Client: A phenylalanine sits amid the helical site on my target, an IS110 family transposase from Bacilli.

The target sequence: MEDVLRSCCAGLDIHQKVIVACVIRSIDGKKRPEKFFASFDITTRGLFELSDWLVSYDVTHISMESTGVYWKYVWRILQNHFELQLANPRQIKNIP

My starting 64-residue minibinder: MSKKDFLKIIDAIDAGEEPTEEILNLRDAFLRKYGKKSSGKKYRLRVNILKAIWSEKYGAQKAQ

Structure prediction before any mutation:
Amino acid sequence: MEDVLRSCCAGLDIHQKVIVACVIRSIDGKKRPEKFFASFDITTRGLFELSDWLVSYDVTHISMESTGVYWKYVWRILQNHFELQLANPRQIKNIP
Amino acid sequence: MSKKDFLKIIDAIDAGEEPTEEILNLRDAFLRKYGKKSSGKKYRLRVNILKAIWSEKYGAQKAQ
């Protein structure tokens, strides 16, 4: 049984026009982390809502997975405030 | 500056049109008011995200 001792991380799945987000929050001594899900449009309004939502959970680290073309845009918007990584390295070969 | 004014900036960007003089003035007022180090962490984040989105949408600056 794996214990998750880290605080708060988020996974972002960047689709064509929507971001599906999952915040995983670990509480010391618990076997299961808390998971919170939300979806945000890839619009200016949606990105501000996503950012506010992530901050409300004190998220520091984000893992991104993308099947669409907008992941670099989302990356550039978020990179100065969160520690980002790509969940699928094959996405790195996409357009600059 | 009100929350309504901030939403005007956001909605203008999402409409995809060149920003009007009103929107430019609202943007500048927002950045000036909330870009200070004394601003709360939430507002500083919003300022930086607005700058990043503006740059991606309209270029680094609408420089001369």

Consultant: That is target F48, contacted by the binder's first and third helices and flanked by salt bridges to target R45 and D52. All the complexes are modelled, so every binding outcome is a prediction rather than a measurement.

Client: Binder D14, in helix 1, hydrogen-bonds to target T44 and R45; binder L45, in helix 3, touches target S51, V55 and H81. Tell me whether D14E/L45I binds better or worse.

Consultant: Worse, by prediction. E14 loses the bond to the target's R45 backbone, and I45 loses target S51. Glutamate may be too long here, though either mutation could be responsible.

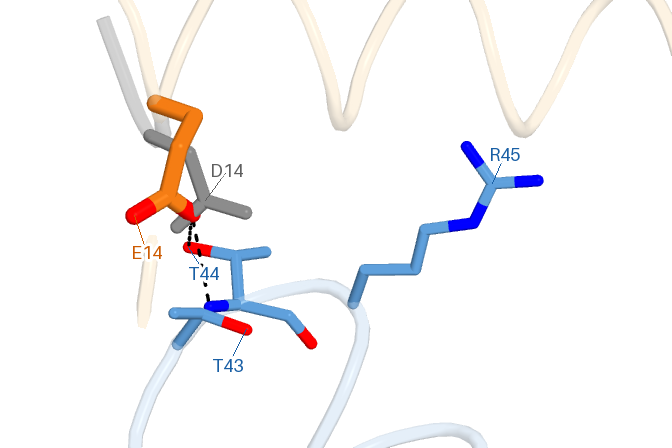
D14E beside target T43, T44 and R45, with the old side chain gray, the new orange and target residues blue. Only one of the repeated predictions is pictured each time, with dashes for its possible hydrogen bonds; some don't hold up in repeat predictions, and the text doesn't count them.

Client: In helix 3, binder L50 rests on target F48, while binder E56 touches target Y73 and salt-bridges to target R76. Does L50D/E56K compromise recognition?

Consultant: Yes, predicted recognition suffers badly, and no reliable binding arrangement emerges. Plausibly, aspartate suits the aromatic ring poorly and lysine repels the arginine.

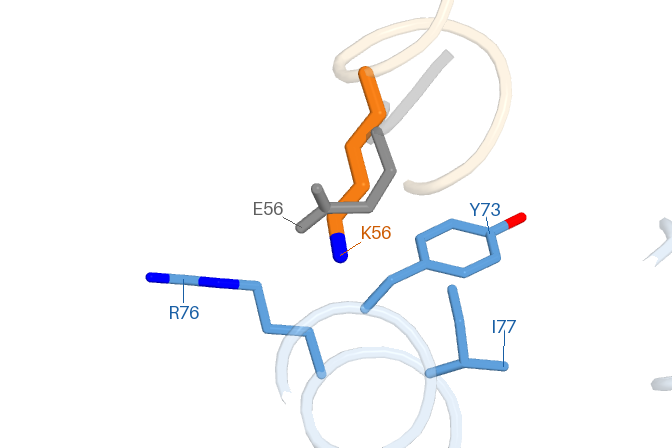
E56K, overlaid on the earlier design's pose, with target Y73, R76 and I77.

Client: Assess whether L50R/A52G is likely to gain or lose affinity. The old side chains touch target F48 and I77, respectively.

Consultant: Likely to lose a great deal. The mutant's placement is uncertain, but I suspect the cost of replacing two nonpolar contacts, with glycine also loosening helix 3.

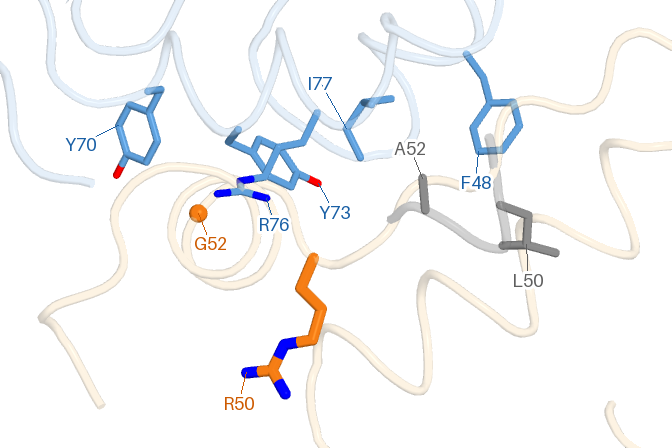
L50R/A52G, overlaid on the earlier design's pose, with target F48, Y70, Y73, R76 and I77.

Client: In helix 1, binder L7 grazes target R45 and binder I13 meets target T44. Good or bad for binding: L7Q/I13F?

Consultant: Bad, in the prediction, so the starting design stays. There is no dependable complex to explain why, although phenylalanine might crowd the threonine.

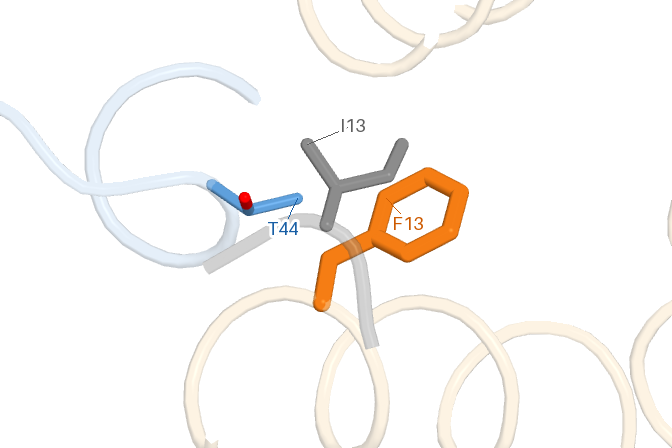
I13F beside target T44.

Client: In helix 3, binder K42 only brushes target D52, and binder I49 lies against target F48 and I77. Does K42H/I49L leave binding better or worse?

Consultant: Better, as modelled, making this the best design so far. H42 meets target V55, while L49 keeps target F48 but loses I77. Binder N48 and L50 also lose some packing. The histidine contact may outweigh these losses, but this mutant cannot separate the two mutations.

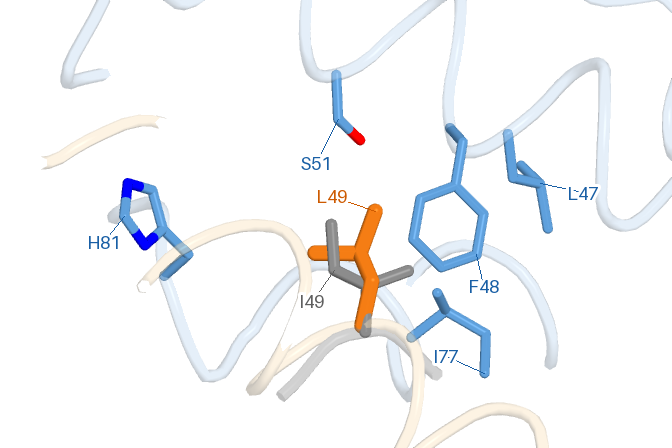
I49L among target L47, F48, S51, I77 and H81.

Client: On that background, does L7F/E56N compromise recognition? L7 skims target R45; E56 contacts target Y73, R76 and I77.

Consultant: Yes, computed recognition falls sharply. F7 now leans on target R45, and N56 retains target Y73, but a hydrogen bond replaces the salt bridge to target R76. Losing that charge pair probably costs more than the ring adds.

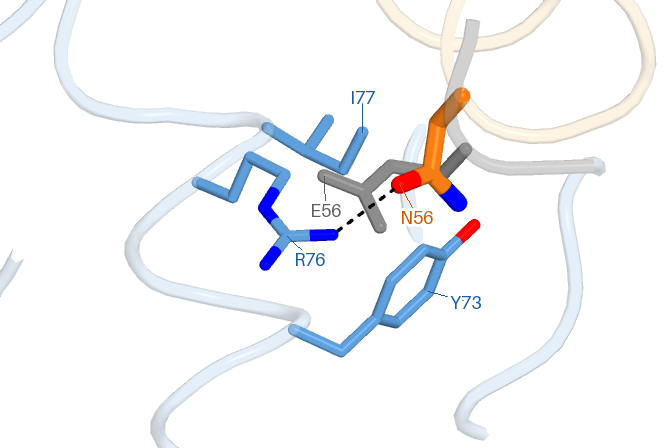
E56N with target Y73, R76 and I77.

Client: Binder D11 salt-bridges to target R45, and binder L50 now hardly reaches target F48. Is D11I/L50A likely to gain or lose affinity?

Consultant: Likely to lose heavily, with no trustworthy placement. Isoleucine cannot pair with arginine's charge, and alanine offers less nonpolar surface; either could matter.

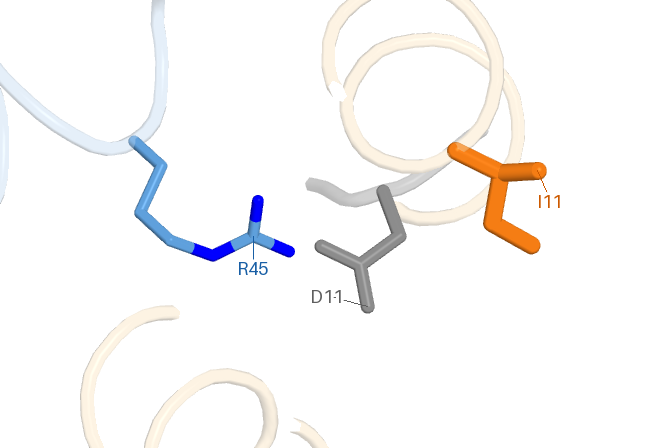
D11I beside target R45.

Client: Binder I10 touches target T44, R45 and F48; binder L45 touches target S51, V55, H81 and F82. Good or bad: I10V/L45V?

Consultant: Good for predicted binding, and both valines carry forward. V10 keeps all its partners, while V45 keeps target V55 and H81, and binder L50 settles back onto target F48. Slightly smaller side chains may let the helices seat more comfortably.

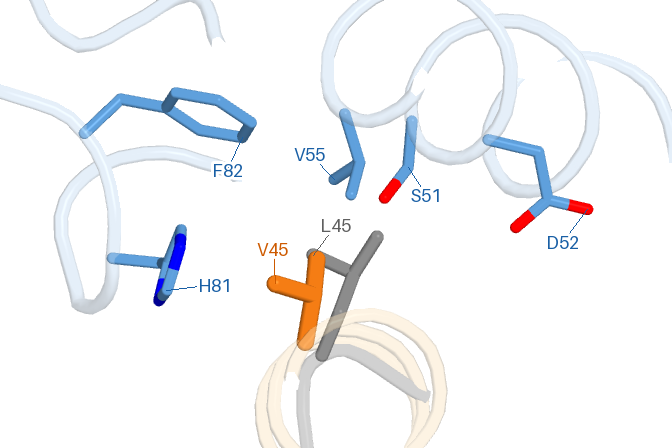
L45V among target S51, D52, V55, H81 and F82.

Client: Binder D14 hydrogen-bonds to the backbone of target T44 and R45, and binder A52 touches target I77. Is D14S/A52G better or worse than the best design so far?

Consultant: Far worse, by prediction, and the docking is unresolved. Aspartate probably caps the start of the target helix, where backbone NH groups welcome a negative charge. Serine lacks that charge, though glycine may share the blame.

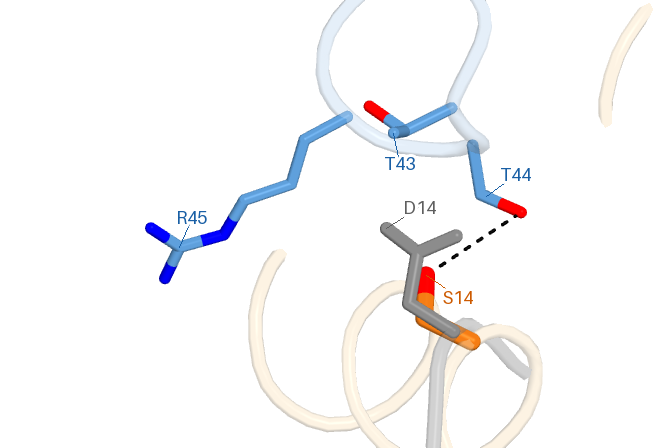
D14S with target T43, T44 and R45.

Client: Does L50V/E56D compromise recognition? It shortens the leucine on target F48 and the glutamate on target Y73 and R76.

Consultant: Yes, a severe loss is expected. The new contacts cannot be read reliably, but since the mutations preserve nonpolar character and charge, the trouble may be reach or weaker helix formation.

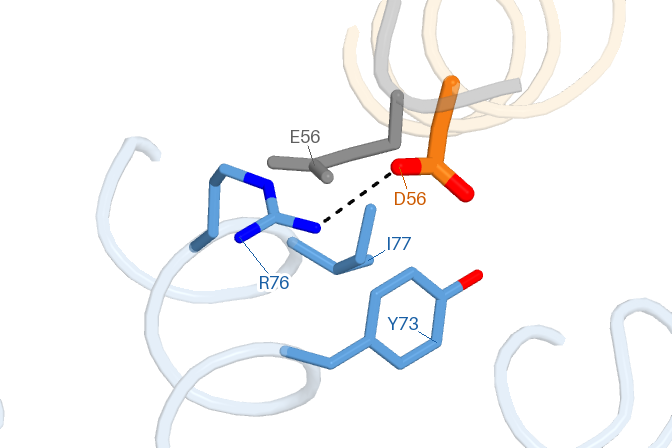
E56D with target Y73, R76 and I77.

Client: Binder R46 and L50 both lie against target F48, and R46 salt-bridges to target D52. Assess the affinity of R46L/L50I.

Consultant: Likely to drop greatly. The salt bridge disappears, L46 scarcely reaches target F48, and I50 has no consistent contact. The binder shifts, bringing its H42 and V45 onto that ring and H42 into a hydrogen bond with target D52, apparently poor compensation.

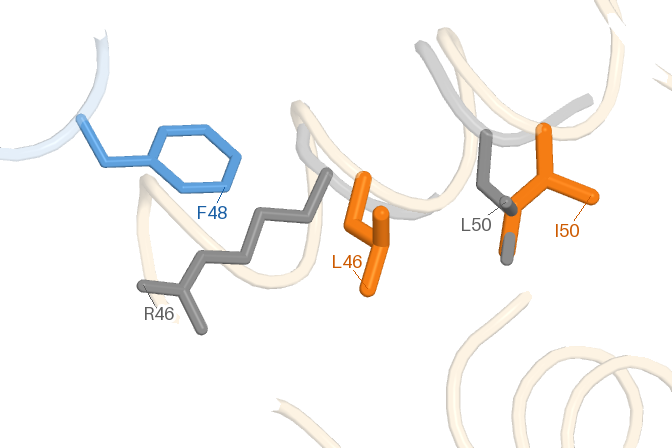
R46L/L50I near target F48, with the old binder overlaid on the new pose.

Client: Good or bad for binding: R46Q/A52L? It replaces that same arginine and the alanine on target I77.

Consultant: Very bad, as computed. Q46 still touches target F48 and L52 still touches target I77, but the bridge to target D52 is gone. That again suggests the charge matters, although leucine's bulk could contribute.

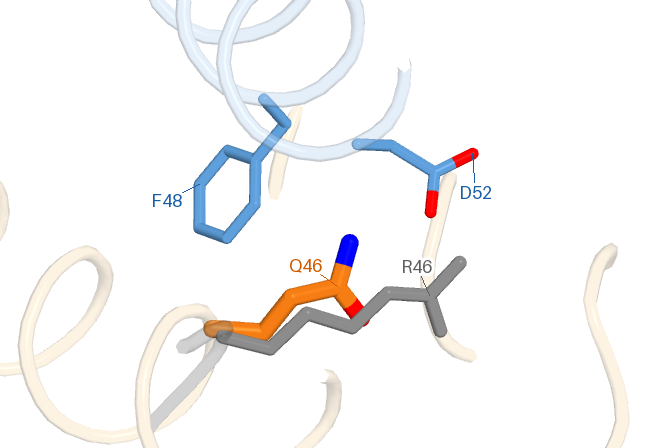
R46Q with target F48 and D52.

Client: Binder E18, in a loop, and L24, in helix 2, make no lasting target contact. Tell me whether E18L/L24F binds better or worse.

Consultant: Better, by prediction, so it becomes the best design so far. Neither new residue engages the target. Elsewhere, binder K41 gains a hydrogen bond to the target's V55 backbone, binder N48 gains one to target H81, and binder A52 reaches target N80. An adjustment of the fold is possible, but direct contacts don't explain the gain.

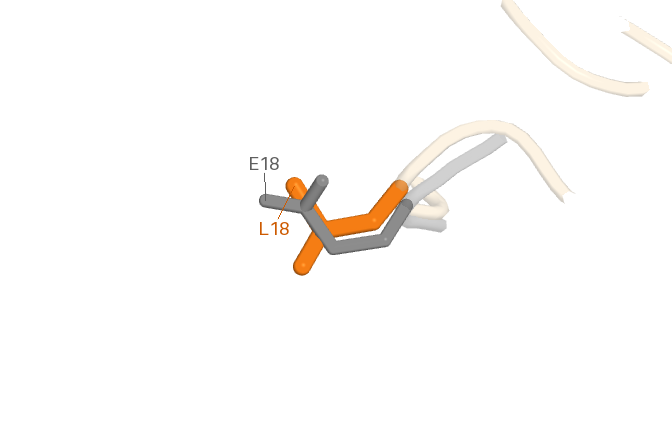
E18L, with no target residue near enough to draw.

Client: Binder L7 lightly touches target R45, and binder V45 now nestles against target V55, H81 and F82. Does L7Y/V45I compromise recognition?

Consultant: Yes, predicted recognition is much poorer, without a credible docking. Both side chains grow, so crowding is one possible cause.

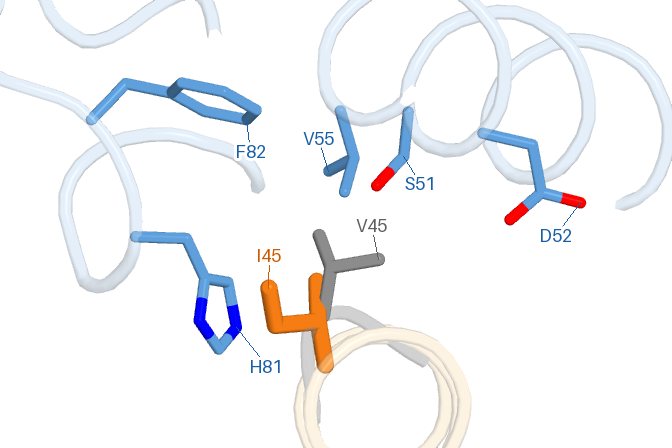
V45I among target S51, D52, V55, H81 and F82.

Client: Binder H42 contacts target D52, V55 and S56, while nearby binder R44 grazes target H81. Should H42K/R44S gain or lose affinity?

Consultant: It is likely to lose affinity. K42 only skims target D52 and V55, S44 has no stable contact, and the hydrogen bonds from binder K41 and N48 vanish. Histidine seems to fit this edge better than flexible lysine, though it never changes alone.

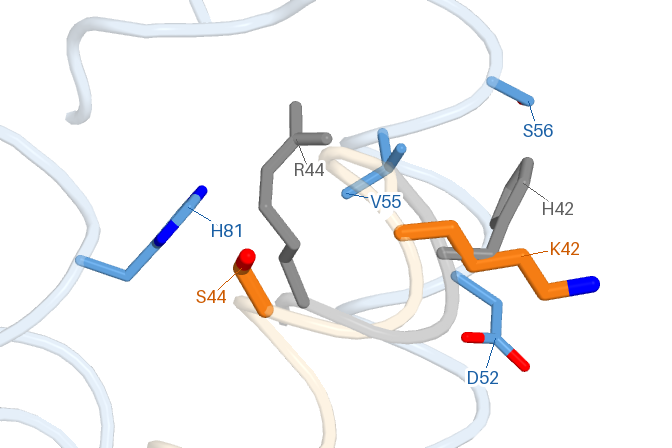
H42K/R44S with target D52, V55, S56 and H81.

Client: Binder V10 sits on target T44, R45 and F48, and binder V45 on target V55, H81 and F82. Good or bad: V10I/V45I?

Consultant: Very bad for modelled binding. I10 keeps the same partners, but I45 loses target F82, and binder K41, H42 and A52 each lose an interaction. The extra bulk may prop helix 3 away from the target.

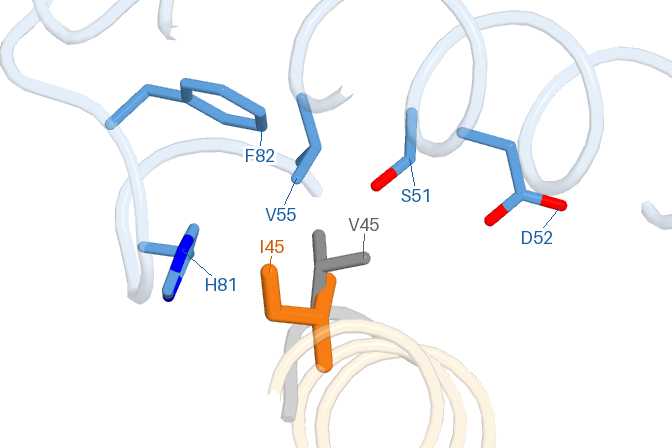
V45I beside target S51, D52, V55, H81 and F82.

Client: Starting from those same valines, does V10I/V45A leave binding better or worse?

Consultant: Far worse, the prediction says. I10 retains only target T44, and A45 only target H81. Binder K3 and L7 move onto target F48, while binder I13 and D14 lose contacts, suggesting that helix 1 is displaced. Alanine may be too small, but isoleucine at position 10 could be hurting both this mutant and the previous one.

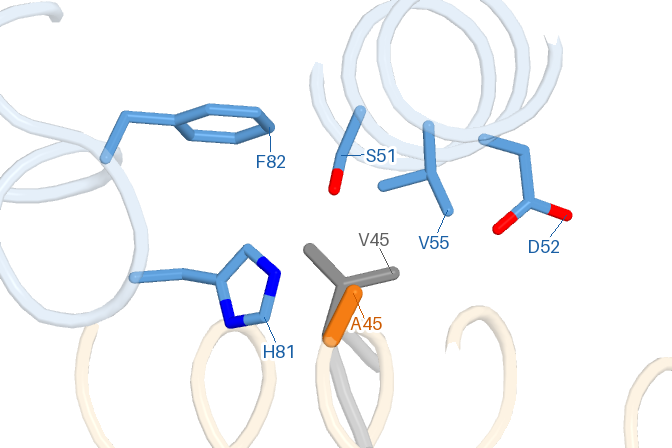
V45A among target S51, D52, V55, H81 and F82.

Client: Which design comes out best overall?

Consultant: The one carrying I10V/E18L/L24F/K42H/L45V/I49L, which is predicted to bind far better than the start and has a confidently modelled interface.

Its sequence: MSKKDFLKIVDAIDAGELPTEEIFNLRDAFLRKYGKKSSGKHYRVRVNLLKAIWSEKYGAQKAQ

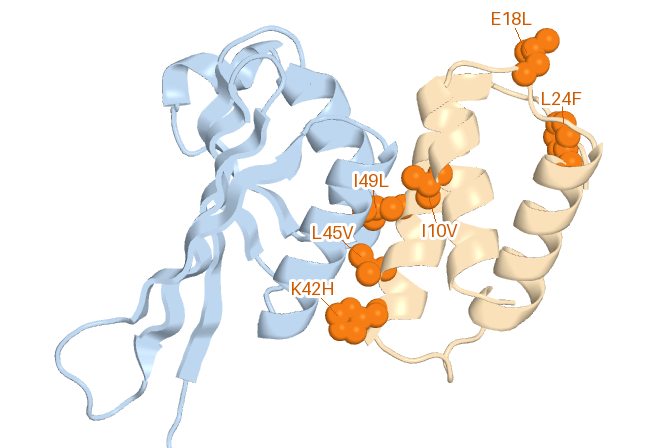
The whole final complex, with the target pale blue, the binder pale orange and side chains that differ from the start as orange spheres.

Client: What does this target want from a binder?

Consultant: The predictions favor a nonpolar center, with binder F6, V10, L49, L50 and I53 around target F48, and a small alanine at binder position 52 against target I77. Around it they favor matched charges: binder D11 with target R45, binder R46 with target D52, binder E56 with target R76, and binder K41 with target D58. Binder D14 supplies a short acid for the backbone of target T44 and R45, and binder H42 a ring against target V55.

Fit appears to count for more than bulk, with valines at binder positions 10 and 45 preferred as a pair. Because the mutations come in pairs, individual roles remain inferences. Still, the predictions argue against removing the salt bridges, resizing the acids at binder positions 14 and 56, replacing binder L50, or putting glycine at binder position 52.